# A minibinder against a Bacteroidota DUF4397 domain-containing protein

The surface covered by this 63-residue minibinder was a stretch of β-strands and neighboring loops on a DUF4397 domain-containing protein from Bacteroidota. All structures and binding effects described here were computed, not measured.

Target: MMKNFLLGIVACTLLLGSCKKDSGSTKSNPKGLSDNSFKIIKPDGSEQTVTISNVSMVTNNEFSYIARFSVGAASTYDRVAVGFSSMPADGEYPVMQPPNGHTSELPAGKAQQNTTFDGVNYFTTTASSGVVTISTVNGKKKVTFENLELSKIGTVVAGGTDLPVGSKITGVIVQP

Starting binder: MEEYYAIVQDSADLLYYMPLEKAKEDFGLDDLDFDPEKDDLDLDESKLFTVNGLEVEVFKVEV

Here is the predicted structure of the unmutated complex.
């Protein structure tokens, strides 16, 4: 094999690798959503769009984005959380329930998503094939997810109202 | 079979979901005033507690 032929192969491989990686990190916002918003898609097809008022990052033995908002009468604890065992690189992260209930124990390449909405807690079910996408736009991480199934855990906090069974969440969270 | 689970919410608004006894161990919830035999929750019930600055919801799941 000649040196020039081998160098040409490497150059083609680099181009292919770059293209594939960039396509995974360039996913645009879900249709109709601005940065720092989400929508609940109910089983009857109706939608509720919510603006996120605050995003924070938690870095204590894990890495989580916490997106706060307020809806309804029981909104004191309302948030959307997306968690990883460590600071995520850009890419796609299938969602799963964290081992032993701790986000720090997630495998690399996996995410947890949970939502408190009108005081009611939801996790994305383990039967979901949902993913969370991390991309970088203007030097800030952007977290997107589409049609993650909400599965209620626990019961209704006083004053809150359940989302209909089969409700899904689609959202865009931007690093503060 | 039915088991007790907990949702623990810390001051950073992280949620933890695990069996009750695991939560007691991991979060030091010795002061949690809940007795599975006396309280005997229904599957649609929960109890809320504040322990050591943590918000704790205890409920029963069918496993």
């Amino acid at each position: 094999m000649m040196k020039n032929f081998l160098l040409g192969i490497v150059a083609c491989t680099l181009l292919l690798g770059s293209c594939k990686k960039d396509s995974g990190s360039t996913k645009s916002n879900p249709k109709g959503l601005s940065d720092n918003s989400f929508k609940i898609i109910k089983p009857d097809g109706s939608e509720q769009t919510v603006t996120i008022s605050n995003v924070s990052m938690v870095t204590n033995n894990e890495f989580s984005y916490i997106a706060r908002f307020s809806v309804g009468a029981a909104s004191t604890y309302d948030r959307v959380a997306v968690g990883f065992s460590s600071m995520p690189a850009d890419g796609e992260y299938p969602v799963m329930q964290p081992p032993n209930g701790h986000t720090s124990e997630l495998p690399a390449g996996k995410a947890q998503q949970n939502t408190t909405f009108d005081g009611v807690n939801y996790f994305t079910t383990t039967a979901s094939s949902g993913v969370v996408t991390i991309s970088t736009v203007n030097g800030k991480k952007k977290v997107t997810f589409e049609n993650l199934e909400l599965s209620k855990i626990g019961t209704v906090v006083a004053g809150g109202t359940d989302l209909p069974v089969g409700s899904k969440i689609t959202g865009v969270i931007v690093q503060p | 079979m039915e088991e007790y689970y907990a949702i623990v919410q810390d001051s950073a608004d992280l949620l933890y979901y695990m069996p009750l006894e695991k939560a007691k161990e991991d979060f030091g919830l010795d002061d949690l005033d809940f007795d599975p035999e006396k309280d005997d929750l229904d599957l649609d019930e929960s109890k809320l507690f504040t322990v050591n600055g943590l918000e704790v919801e205890v409920f029963k799941v069918e496993v």

At the start, the binder's second strand (residues 13–18) lay across the target's V58, R68, N114, N121, F123 and H102, while other binder segments reached the target's loops at Y77 and I153–T155. Each design added mutations to the best one so far, the working design, and was compared with it.

## I7V/Y17L

The predicted consequence of I7V/Y17L was strengthened binding. On the binder's first strand, the smaller V7 only grazed the target's N121 and I153, where I7 had nestled. On the second, L17 kept the tyrosine's hydrophobic contact with the target's F123 and I153. Binder Q9 gained a hydrogen bond to the backbone of target Y77 and binder F59 reached I153, though E57 lost a hydrogen bond to T155. Smaller side chains may have let the sheet settle differently. This became the working design.

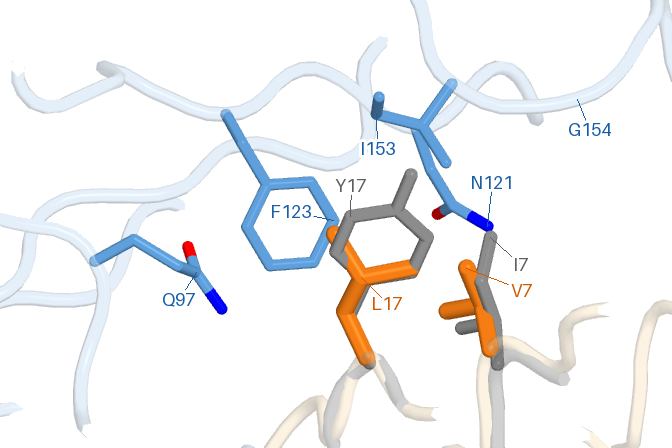
Y17L and I7V near target N121, F123 and I153, with old side chains in gray, new ones in orange and target residues in blue. These views use one predicted model apiece and draw its polar contacts as dashes; the text counts only contacts that most of the models share.

## A12M/Y16V/S46L

With A12M/Y16V/S46L, the modeled complex seemed far more loosely bound, and the binder could not be placed reliably. Leucine could not reproduce the side-chain hydrogen bonding of binder loop residue S46 to target T155, valine shortened the residue resting on target H102, and methionine added bulk near target V58. Any of these might have contributed.

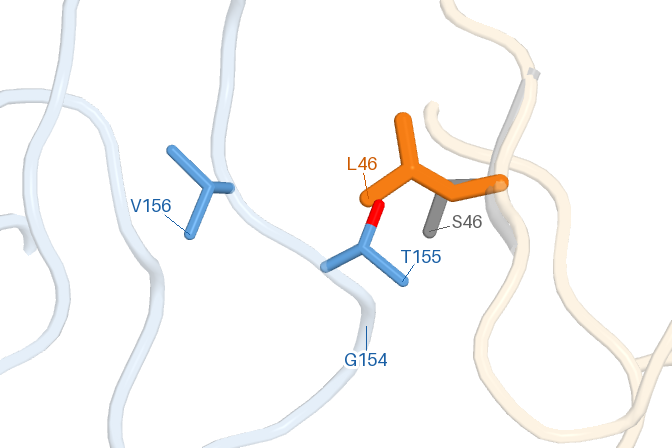
S46L laid onto the earlier design's pose, beside target G154, T155 and V156.

## L17Y/D42S/E55H

When L17Y/D42S/E55H was modeled, the complex was strongly destabilized. Binder Y17 still met the target's F123 and I153, loop position 42 made no lasting contact, and H55 on the fourth strand added a hydrogen bond to target Y77. Binder L14 lost touch with target E62, but the contacts did not explain so large a drop.

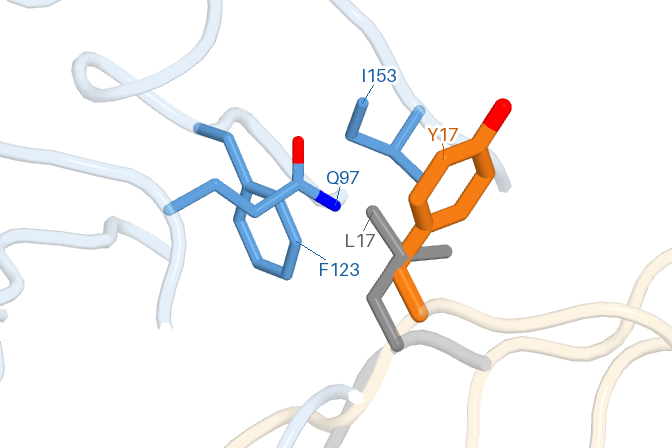
L17Y beside target Q97, F123 and I153.

## A12D/S46A/E55H

A12D/S46A/E55H was flagged for a predicted affinity gain. In a binder loop, D12 settled against target V58 and formed a backbone hydrogen bond with R68, both of which A12 had only brushed. An acid plausibly suited the nearby arginine. A46 gave up the serine's hydrogen bonds to target T155, and H55 leaned on target Y77 as the glutamate had. All three mutations were carried forward.

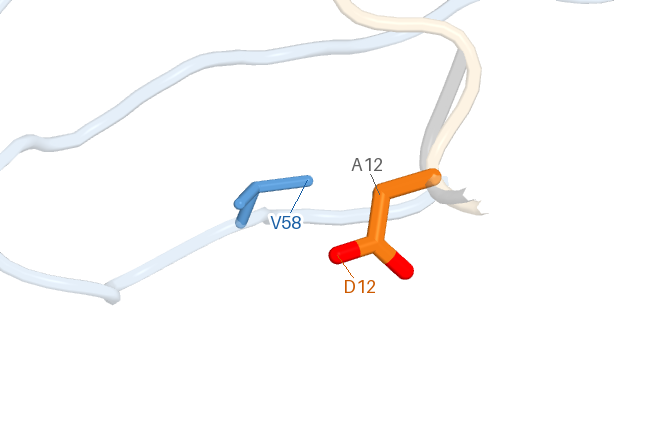
A12D next to target V58.

## D26F/E45F

Once D26F/E45F was made, the binder was expected to grip far more loosely than the working design, and no dependable pose emerged. Phenylalanine removed the hydrogen bond from D26, on the binder's helix, to target H102. Loop residue E45 had only skimmed target T155. Swapping two acids for aromatic rings may also have disturbed the binder's own surface.

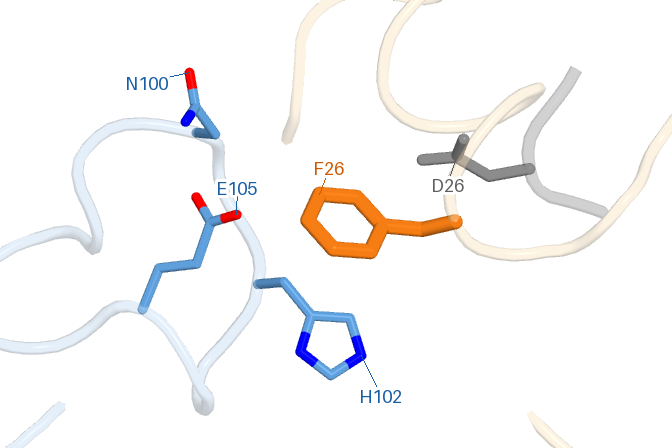
D26F near target N100, H102 and E105.

## V7S/Q9E/L14Y

The V7S/Q9E/L14Y form was predicted to perform far worse than the working design, with its placement uncertain. Binder V7 had by then rested on target F123, Q9 on Y77, and L14 among V58, E62 and I66. Serine offered less hydrophobic surface, glutamate lacked the amide's hydrogen-bond donor, and tyrosine may have been too large for the leucine's site.

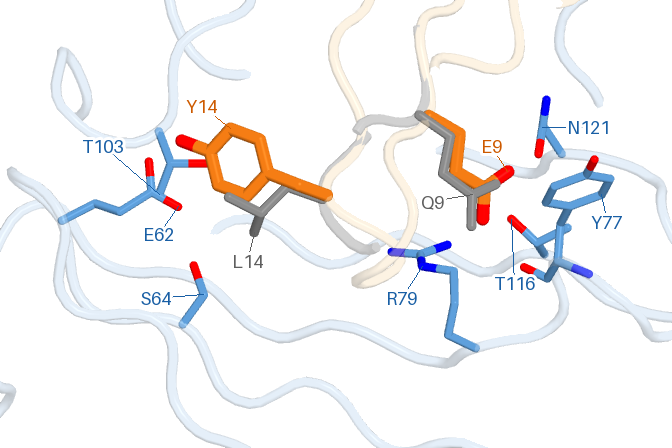
L14Y and Q9E laid onto the earlier design's pose, near target E62, S64, Y77 and R79.

## Q9E/L15A/E57I

For Q9E/L15A/E57I, the computed result was greatly weakened binding, without a trustworthy pose. Binder L15 had filled the space among the target's R79, N114, N121 and F123, which alanine was probably too short to do. E57, on the fourth strand, had hydrogen-bonded to target N121 and the T155 backbone, a role closed to an isoleucine side chain. Q9 again lost its amide.

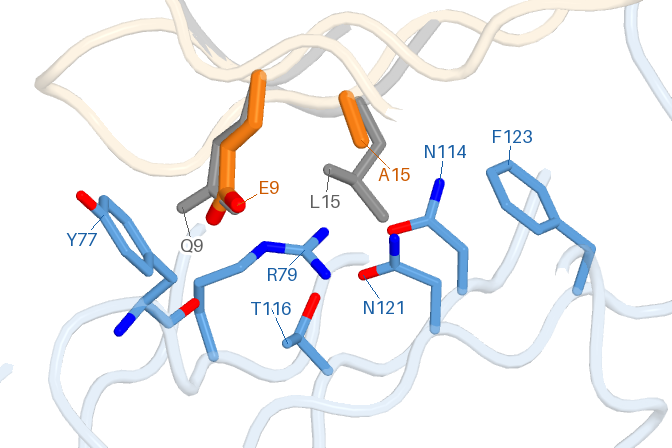
L15A and Q9E laid onto the earlier design's pose, among target Y77, R79, N114, N121 and F123.

## V7I/D26K/E57D

With V7I/D26K/E57D, the binder seemed much more loosely held in the prediction, and its position was unresolved. Lysine reversed the charge facing target H102, aspartate may have fallen short of target N121 and T155, and isoleucine added bulk beside target F123.

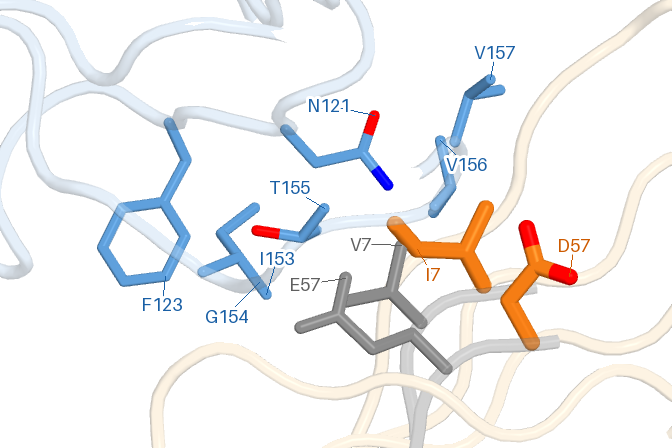
E57D and V7I near target N121, F123 and I153–V157.

## L17Y/D33E/T50E

Modeling L17Y/D33E/T50E gave a stabilized complex. On the binder's third strand, E50 hydrogen-bonded to target Y77, perhaps thanks to its longer reach, where T50 had made no lasting contact. Y17 covered the target's F123 and I153 as leucine had, loop residue 33 stayed off the interface, and binder V7 slipped away from F123. Since L17Y had also appeared in a much poorer design, the new hydrogen bond was the likelier, though unisolated, cause. This became the working design.

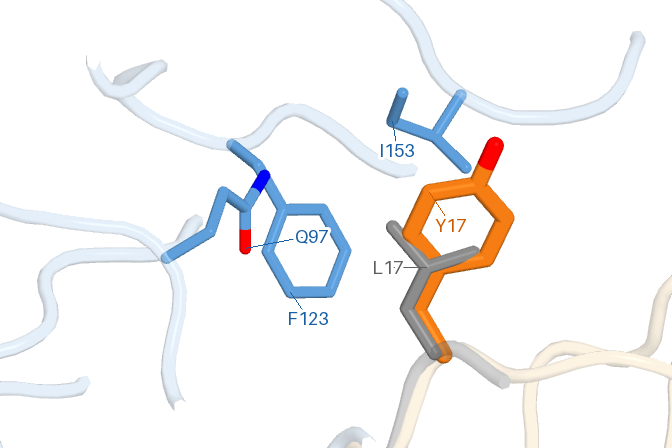
L17Y alongside target Q97, F123 and I153.

## V7I/Q9I/A46S

V7I/Q9I/A46S drew a flag for a large predicted affinity loss. Binder I9 still lay against target Y77 but no longer hydrogen-bonded to its backbone. I7 sat more firmly on target I153, while S46 lost the alanine's contact with T155. Binder E57 moved against T155, and L15 parted from N114. The added hydrophobic contact apparently did not offset these losses.

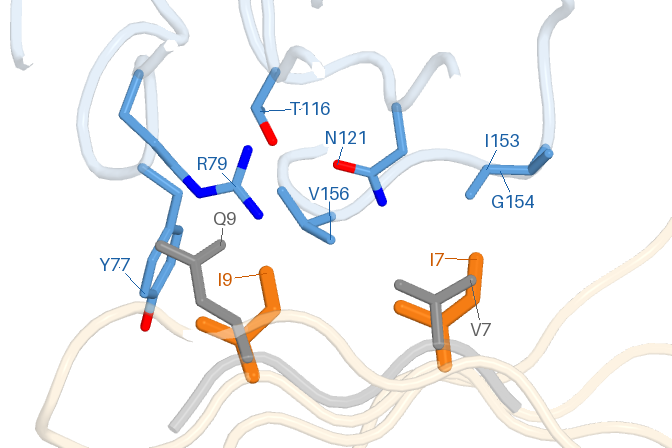
Q9I and V7I near target Y77, R79, N121 and I153.

## D12L/L15I

After D12L/L15I, the expected grip was far looser than the working design's, and no convincing pose was found. Leucine removed the binder's charge beside target V58. Isoleucine, though the same size as L15, branches closer to the backbone and may have fitted poorly among the target's R79, N114, N121 and F123.

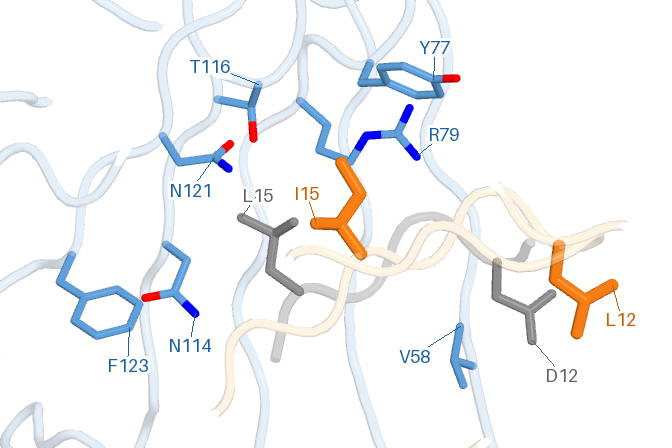
L15I and D12L with target V58, R79, N114, N121 and F123.

## Y16R/Y17F/D44P

In the prediction, the Y16R/Y17F/D44P form fared far worse than the working design and lacked a reliable placement. Arginine replaced the binder's ring against target H102, and proline may have strained the binder loop near target T155. Y17F seemed the mildest change, since leucine had already served against F123 and I153 without a hydroxyl.

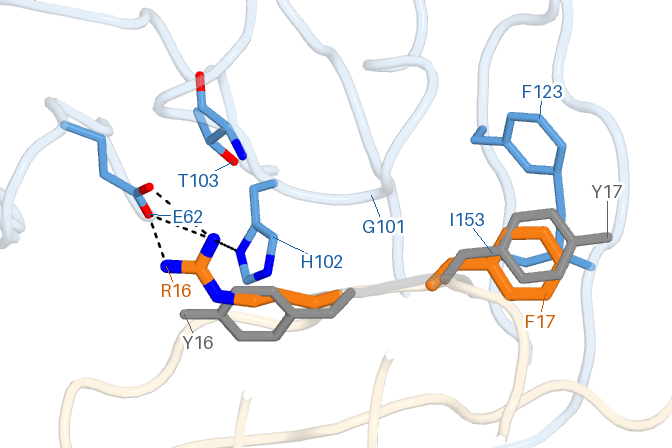
Y17F and Y16R near target E62, H102, F123 and I153.

## L15Q/D44T/H55F

The modeled consequence of L15Q/D44T/H55F was much weaker binding, with the pose in doubt. Glutamine put a polar group into the site binder L15 had occupied beside target F123. Phenylalanine removed the polar ring nitrogens of H55 next to target Y77, whereas D44 had hardly reached the target.

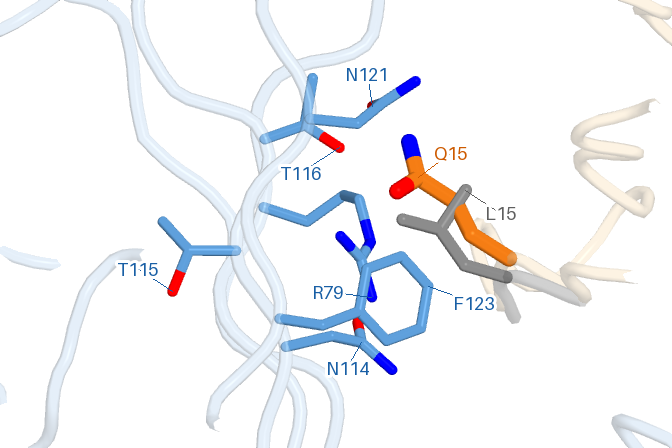
L15Q laid onto the earlier design's pose, among target R79, N114, N121 and F123.

## V7I/D44N/E50K

With V7I/D44N/E50K, the computed complex seemed more loosely bound. Binder I7 made fuller contact with the target's N121 and I153, and N44 merely brushed T155, as the aspartate had. K50 lost the hydrogen bond to target Y77, the most evident explanation for the decline.

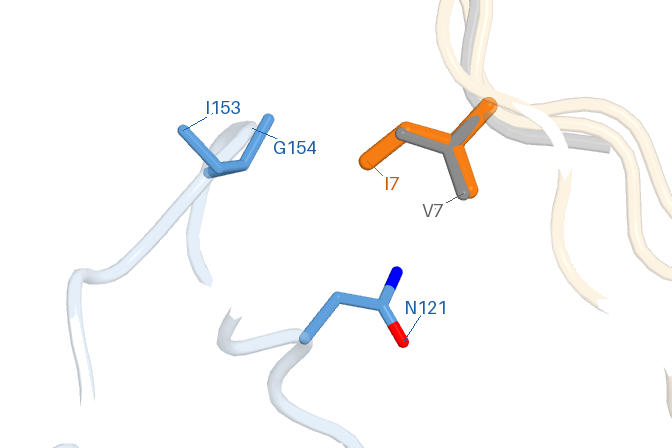
V7I beside target N121, I153 and G154.

## M18I/E50Q

When M18I/E50Q was modeled, the complex was severely destabilized and no pose was dependable. The flexible binder M18 had lain along the target's G101 and H102, which a branched isoleucine may have followed poorly. Glutamine could in principle still hydrogen-bond to target Y77, but lacked the charge of E50.

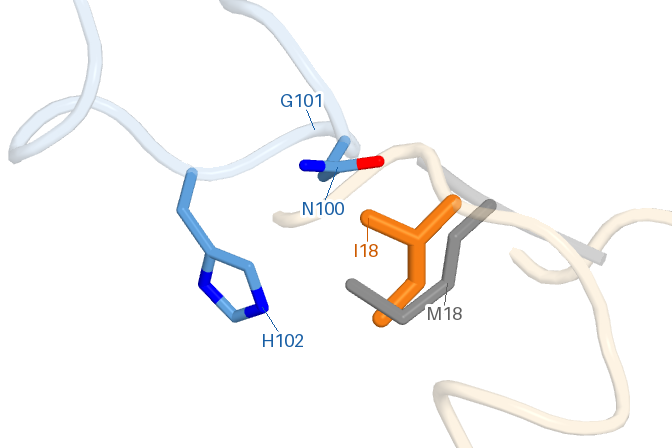
M18I against target N100, G101 and H102.

## Q9I/E50T/H55N

Q9I/E50T/H55N was flagged for a large predicted affinity loss, and the binder's placement was unclear. All three binder positions had contacted target Y77, Q9 and E50 through hydrogen bonds and H55 through its ring. Threonine at 50 had been tolerated earlier, so altering several partners of Y77 at once may have been the problem.

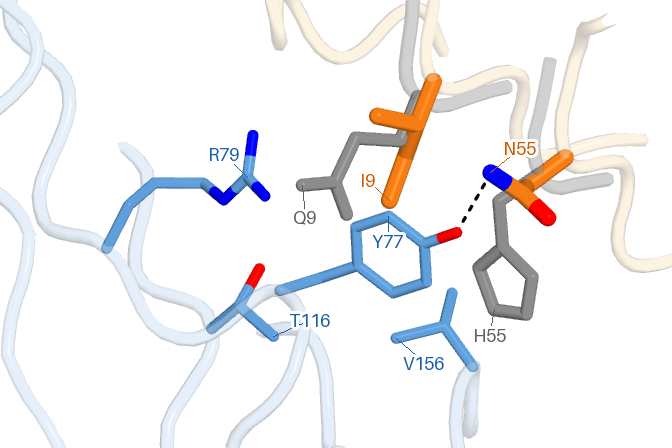
Q9I and H55N around target Y77, R79 and T116.

## The final design

The best design overall came from the L17Y/D33E/T50E step. It differed from the start by I7V/A12D/D33E/S46A/T50E/E55H and was predicted to bind far better, with a confidently modeled interface.

Final binder: MEEYYAVVQDSDDLLYYMPLEKAKEDFGLDDLEFDPEKDDLDLDEAKLFEVNGLHVEVFKVEV

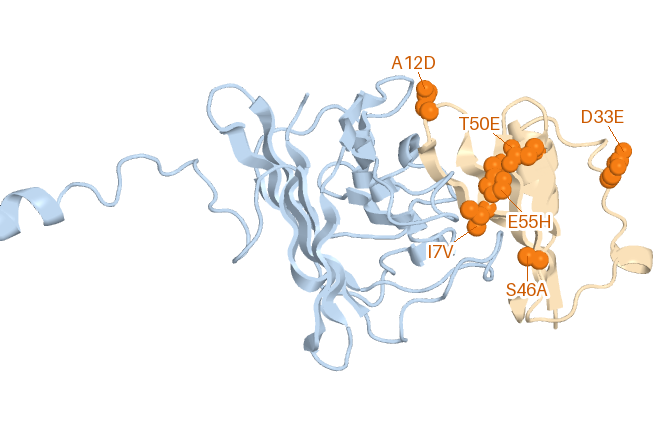
The final complex, with the target in pale blue, the binder in pale orange and side chains that differ from the start as orange spheres.

## What the target wanted from a binder

No mutation was tested alone, so these preferences are inferred. The predictions favored an intact second strand on the binder: D13 in a salt bridge with target R68, leucine at 14 against V58 and I66, and leucine at 15 among R79, N114, N121 and F123. Tyrosine or leucine at 17 covered F123 and I153, while Y16 and M18 met the H102 loop.

Around this core, they favored polar partners: binder Q9, E50 and H55 at target Y77, D26 at H102, and E57 at the T155 backbone. Valine at 7, aspartate at 12 and alanine at 46 completed the best design.

The predictions disfavored designs that replaced binder L15, Y16 or Q9, gave up the acid at 26 or 50, shortened or neutralized E57, or put large hydrophobic residues at loop positions 12, 45 and 46.